Scientist: The target is a YdhG-like domain-containing protein, with this sequence: MTDPLADPPFIDPQVARRFAEFPVELRAGLLELRAMIFAVAARLPEIGRIEETLKWGQPAYLTPETKAGSTLRLGMPKTGGFAIYAHCQSRIIPTFRDRFPQDFTYEGNRAVLFEPGAALPEDKLSFLIAHALRYHLRQSRAS

The starting minibinder is: NEEEEDERQAKKLMRLFKRWDYYLEKYRNGEISRKEFKKKVREFFEELKKFDVKRLAKHDEEVSEELGMMQDYMRTPEFQKMMAEN

Folding the sequences together gives this model.
Amino acid sequence: MTDPLADPPFIDPQVARRFAEFPVELRAGLLELRAMIFAVAARLPEIGRIEETLKWGQPAYLTPETKAGSTLRLGMPKTGGFAIYAHCQSRIIPTFRDRFPQDFTYEGNRAVLFEPGAALPEDKLSFLIAHALRYHLRQSRAS
Amino acid sequence: NEEEEDERQAKKLMRLFKRWDYYLEKYRNGEISRKEFKKKVREFFEELKKFDVKRLAKHDEEVSEELGMMQDYMRTPEFQKMMAEN
């Protein structure tokens, strides 16, 4: 059953099911992060199509046509709440933390963490998302 | 050449990761038992021995990302508990 708040609607029923499995108190925030990922992707034609799938049990967001992005994931940290994850060997989370050291809670170099019901500042989080979705473009300009 | 061989090996390794992730989904959905899933995990590690995973991850971004996500999954309490139980 797709969540009526999902924007855009789910295409992959396995991803829809994973969102329905999240605790109800976390689901709205995770859907909001999902919507931000798609909204940012819509403003970045250079990354091509965004693909939503499951990676190791987590909703994941890839750019398979261009390989422009580093994979973002959504999920639940051990400490409770919800989170957006980036590749821990990348500069994505460290760069975001350097810019906003006091605005968010972080888990190492892999995640930004949120409490249930937290306000999600789109302007700041769009910076993180855009960095991840374009992560490899700066490295691909060599002829 | 070495670059072409590395690309071939990276593609094979990615198929191996995707296969294990596929069986994880079947296990999560109740389509295979814990015993069956543990067998797939053991088979995965035996096949993984055929690859220089460290070198491939250093030179292939897709391999590097997938390896990281797999390792994160392996740190979860549910994976640790599942592998420890008989």

All structures and binding outcomes here are predictions; none is measured.

The first mutant is E65S. Binder Glu65 hydrogen-bonds to target Ser70 and Thr71 and rests against His87. How does it rate?

Colleague: Most likely harmful to predicted binding, so the starting design remains the template. Ser65 only grazes target Thr71 and His87, and is probably too short to keep those bonds.

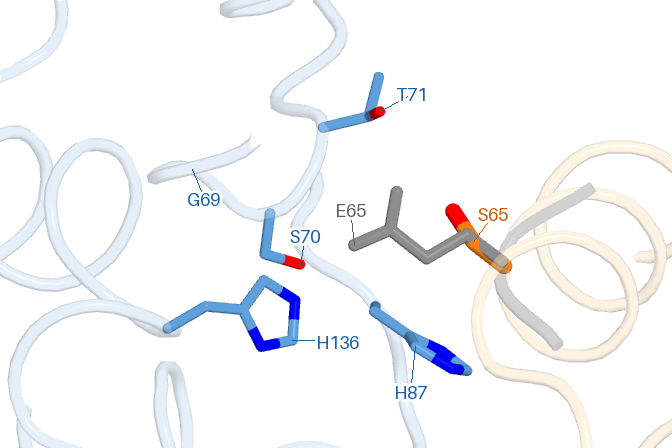
E65S near target Ser70, Thr71 and His87, with the old side chain gray, the new one orange and target residues blue. Only one of the repeated predictions is pictured each time, with dashes for its possible hydrogen bonds; some don't hold up in repeat predictions, and the text doesn't count them.

Scientist: Is R28I/S64T helpful or harmful? Binder Arg28 sits near the like-charged target Arg18, and Ser64 hydrogen-bonds to target His87.

Colleague: Very harmful, by prediction. Ile28 hardly reaches the target, and Thr64 touches target His87 without the hydrogen bond. That loss may outweigh any relief from repulsion, but neither change is isolated.

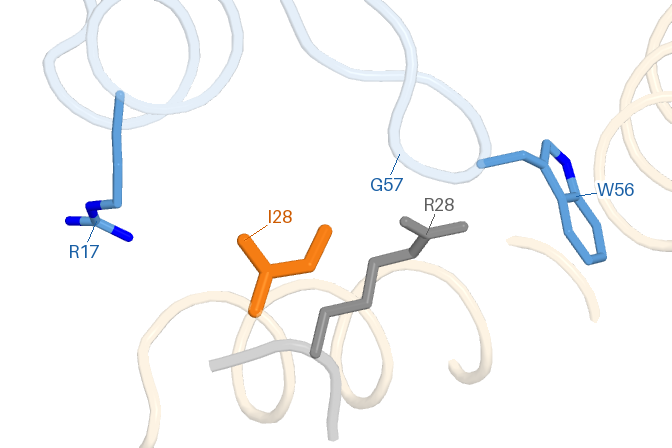
R28I beside target Arg17, Trp56 and Gly57.

Scientist: Does F45M improve affinity? Phe45, in binder helix 2, has no steady contact with the target.

Colleague: Yes, predicted affinity is better, and this becomes the template. Met45 makes no lasting target contact either, so the contacts don't explain the gain.

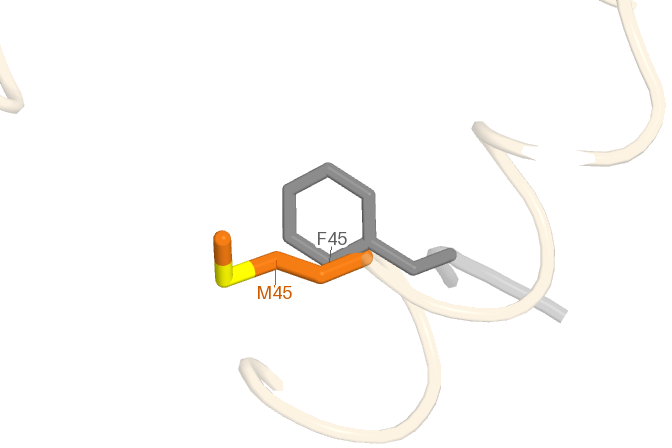
F45M, with no target residue close enough to draw.

Scientist: How would you rate M70G/Q80N? Binder Met70 lies against target Trp56, and Gln80 brushes target Lys78.

Colleague: Harmful, the predictions suggest. Gly70 scarcely meets target Trp56, and Asn80 has no regular partner. Salt bridges appear elsewhere, but glycine may both thin the packing and loosen binder helix 4.

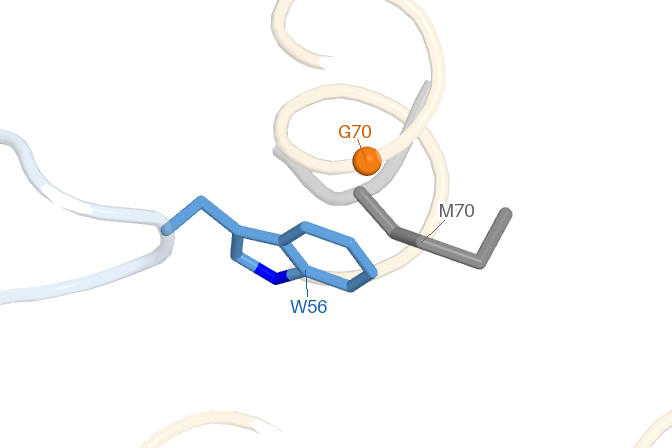
M70G beside target Trp56.

Scientist: Does R75G help or hurt? Binder Arg75 is close to another positive charge, target Arg110.

Colleague: It is predicted to hurt. Gly75 just skims target Lys78, and binder Ser64 gains a hydrogen bond to target Gln89. Glycine's poor fit in a helix may cost more than removing the repulsion saves.

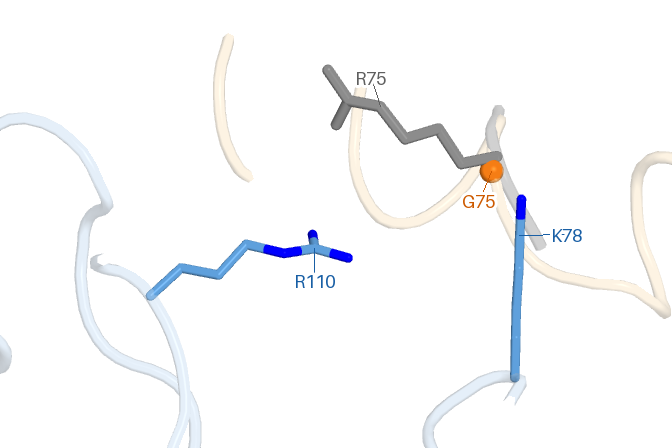
R75G near target Lys78 and Arg110.

Scientist: Does M69R/M70F bind better than the template? Binder Met69 nestles against target Lys55, Trp56 and Arg73, and Met70 shares that tryptophan.

Colleague: No, predicted binding is far poorer. The binder can't be placed reliably, so there are no new contacts to interpret. Arginine between two positive target residues may be repelled, and phenylalanine may add crowding.

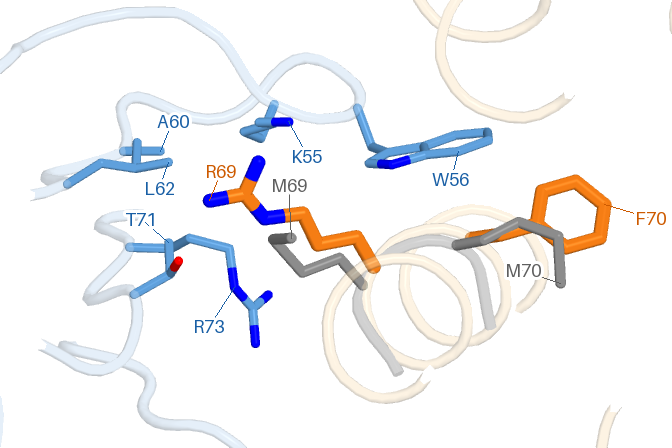
M69R/M70F laid onto the template's pose, near target Lys55, Trp56 and Arg73.

Scientist: What is your rating of N29D/E65S? Binder Asn29 hydrogen-bonds to target Arg17, and Glu65 to target Ser70 and Thr71.

Colleague: Likely harmful, as modelled. Asp29 gains a salt bridge to target Arg17 and a hydrogen bond to Gln14, but binder Ser65 again loses its bonds. Given E65S alone, that is the probable cause.

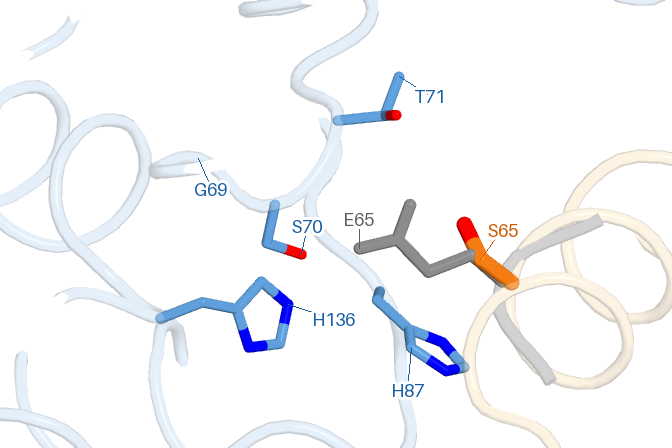
E65S beside target Ser70, Thr71 and His87.

Scientist: Is F17L good or bad for the complex? Phe17, in binder helix 1, leans on target Trp56.

Colleague: Neither; it is predicted to be roughly neutral, and the template keeps Phe17. Leu17 meets the same tryptophan, so an aromatic ring seems unnecessary here.

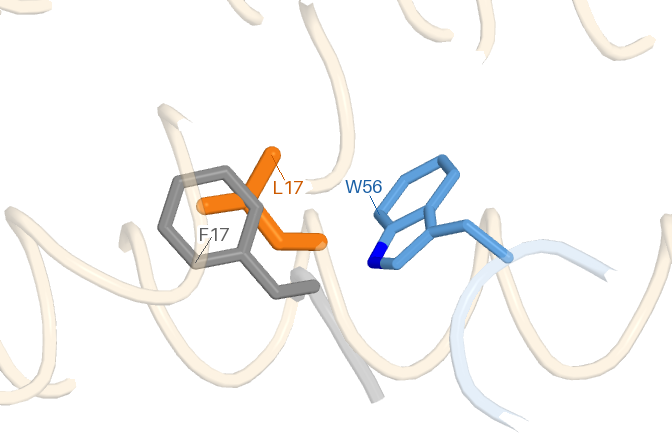
F17L beside target Trp56.

Scientist: Does D21W/N29Q raise affinity? Binder Asp21 touches target Trp56 and hydrogen-bonds to its backbone, while Asn29 bonds to target Arg17.

Colleague: No, expected affinity is much poorer. The binder sits differently, with Trp21 against target His87 and Gln89, and its Gln29 without steady contact. Losing the backbone bond while adding a bulky ring may dislodge helix 1.

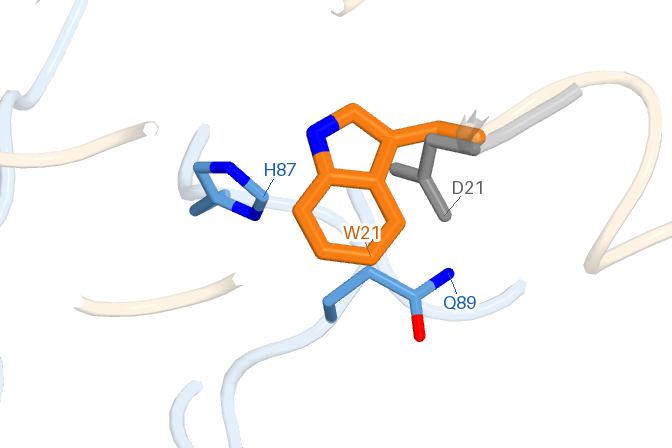
D21W near target His87 and Gln89, with the old binder laid onto the new pose.

Scientist: How does E25R/M69F rate? Binder Glu25 lightly touches target Gln14 and Leu54, and Met69 lies against target Lys55, Trp56 and Arg73.

Colleague: Very harmful, according to the prediction. Arg25 hydrogen-bonds to target Gln14 and the Leu54 backbone, and Phe69 keeps methionine's partners while adding target Thr71. However, binder Glu66 loses its salt bridge to target Lys55, and binder Asp21 its packing with target Trp56. Either change could be disturbing its neighbours.

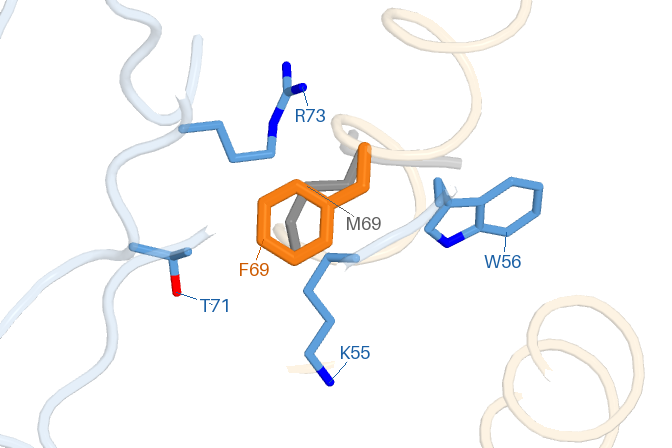
M69F among target Lys55, Trp56, Thr71 and Arg73.

Scientist: Is M69F alone, replacing that same well-packed methionine, helpful or harmful?

Colleague: It is predicted to be very harmful, so it needs no contribution from E25R to cause a large loss. Phe69 again adds target Thr71, and the bridge from binder Glu66 to target Lys55 again disappears. A rigid ring probably fits less well than flexible methionine, despite touching more.

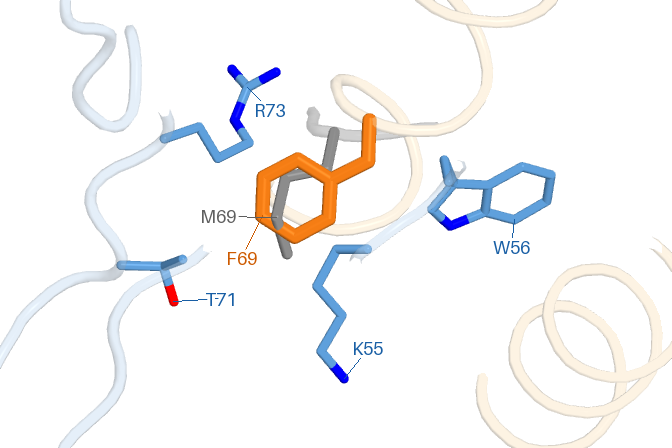
M69F with target Lys55, Trp56, Thr71 and Arg73.

Scientist: Does W20L/G68E bind more tightly than the template? Binder Trp20 rests on target Trp56, while Gly68 has no steady partner.

Colleague: Yes, predicted affinity improves, and both changes join the template. Leu20 keeps the tryptophan contact. Glu68 forms a salt bridge with target Arg110 and lies against His87 and Cys88, hydrogen-bonding to the histidine and the cysteine's backbone. An acid plausibly suits that basic, polar patch, though Leu20 may contribute too.

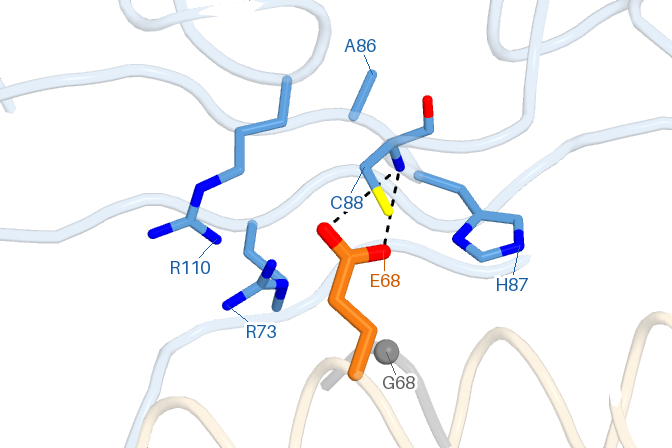
G68E near target His87, Cys88 and Arg110.

Scientist: How would you rate E25Q/E61Q? Binder Glu25 grazes target Gln14, and Glu61 grazes target His87, Tyr135 and His136.

Colleague: Most likely neutral for predicted binding, so the template stays. Gln25 remains marginal, and Gln61 settles against target His136. Neither negative charge appears essential.

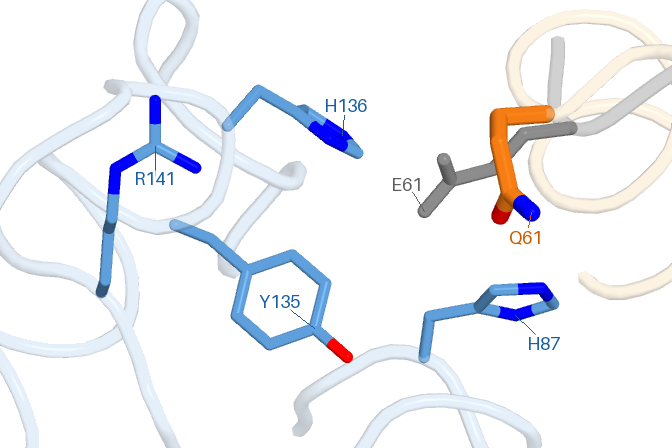
E61Q near target His87, Tyr135 and His136.

Scientist: At those same loosely engaged glutamates, does E25K/E61F help or harm?

Colleague: It helps in the prediction and becomes the template. Lys25 hydrogen-bonds to target Gln14, Thr53 and the Leu54 backbone. Phe61 fits against target Ser70, His87, Ser90, Tyr135 and His136, an aromatic-rich surface that probably welcomes a ring. This mutant doesn't separate their contributions.

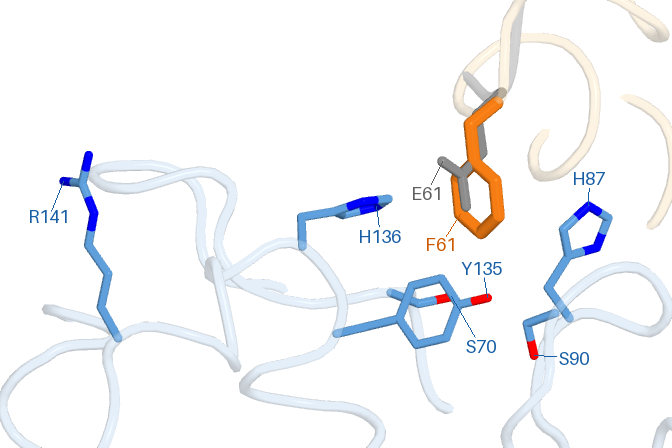
E61F among target Ser70, His87, Ser90, Tyr135 and His136.

Scientist: Does M69Y/Y73W give better affinity? Both old binder residues touch target Trp56, and Met69 also meets target Lys55 and Arg73.

Colleague: No, computed affinity is poorer. Trp73 stays on target Trp56, while Tyr69 trades target Lys55 for Thr71. That fits the idea that rings are awkward at binder position 69, although Y73W may share the blame.

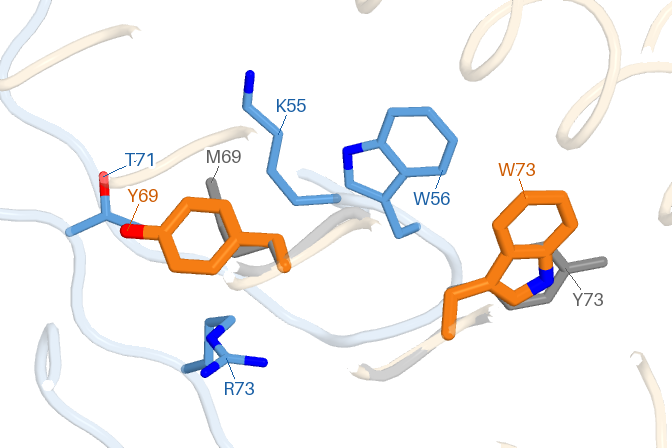
M69Y/Y73W near target Lys55, Trp56, Thr71 and Arg73.

Scientist: What is the rating for K25G/N29T? Binder Lys25 bonds to target Gln14, Thr53 and Leu54, while Asn29 now only brushes target Gln14 and Arg17.

Colleague: Likely neutral, as modelled, and the template keeps its residues. Gly25 loses those contacts, while Thr29 rests on target Gln14. This hints that binder Phe61 matters more than Lys25, unless the threonine compensates.

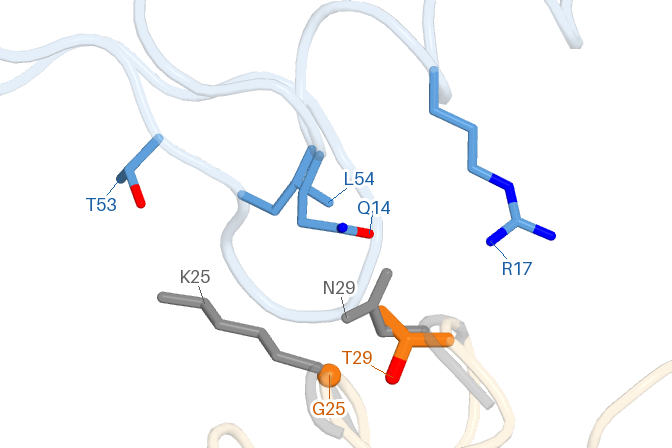
K25G/N29T near target Gln14, Arg17, Thr53 and Leu54.

Scientist: Is L20I/E66F helpful or harmful? Binder Leu20 touches target Trp56; Glu66 hydrogen-bonds to it and forms a salt bridge with target Lys55.

Colleague: Very harmful to predicted binding. Both new residues touch the tryptophan, but the polar links vanish, and binder Phe17 and Asp21 stop packing against it. Hydrophobic contact probably can't replace the glutamate's bonds, though L20I may also matter.

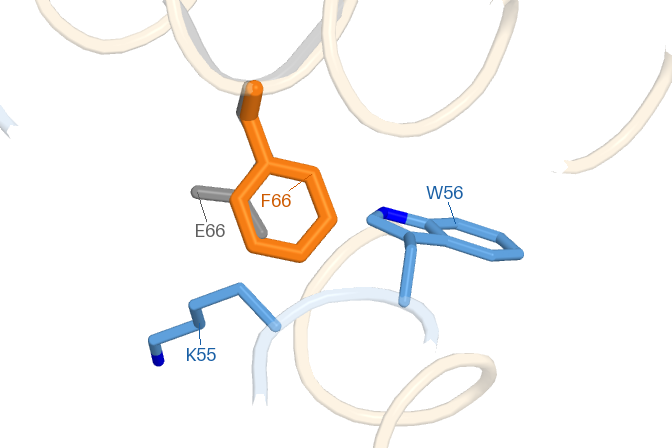
E66F beside target Lys55 and Trp56.

Scientist: Does N29E improve on the template's affinity? Binder Asn29 makes only glancing contact with target Gln14 and Arg17.

Colleague: No, predicted affinity is about equal, so it isn't carried forward. Glu29 lies against target Gln14 and hydrogen-bonds to it, but such a bond may gain little over bonding to water.

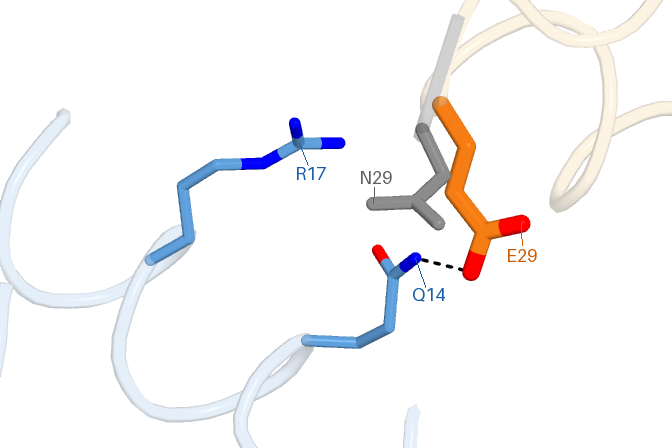
N29E beside target Gln14 and Arg17.

Scientist: Which design is best overall?

Colleague: The template carrying W20L/E25K/F45M/E61F/G68E, which is predicted to bind far better than the start: NEEEEDERQAKKLMRLFKRLDYYLKKYRNGEISRKEFKKKVREFMEELKKFDVKRLAKHDFEVSEELEMMQDYMRTPEFQKMMAEN

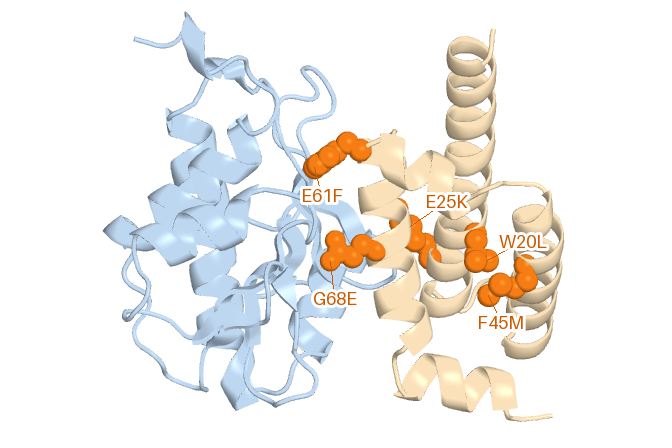
The final complex, with the target pale blue, the binder pale orange and side chains that differ from the start as orange spheres.

Scientist: What does this target want from a binder?

Colleague: The predictions favor surrounding target Trp56 with hydrophobic side chains from binder helices 1 and 4, at positions 17, 20, 24, 69, 70 and 73. Leucine appears sufficient at 17 and 20, while 69 does best with flexible methionine.

They also favor acids around that core. Binder Asp21 bonds to the target's Trp56 backbone, Glu65 to its Ser70 and Thr71, Glu66 to its Lys55 and Trp56, Glu68 to its His87, Cys88 and Arg110, and Asp72 to its Arg73 and Arg110. The best design adds phenylalanine at 61, against target His87, Tyr135 and His136, and methionine at 45, whose benefit is unexplained. Binder positions 25 and 29 seem more tolerant.

The predictions disfavor rings at binder position 69, serine at 65 and glycine at 75. On the weaker evidence of paired changes, they also discourage arginine at 69, glycine at 70, replacing Arg28 and Ser64 together, and exchanging the acids at 21 or 66 for bulky aromatics.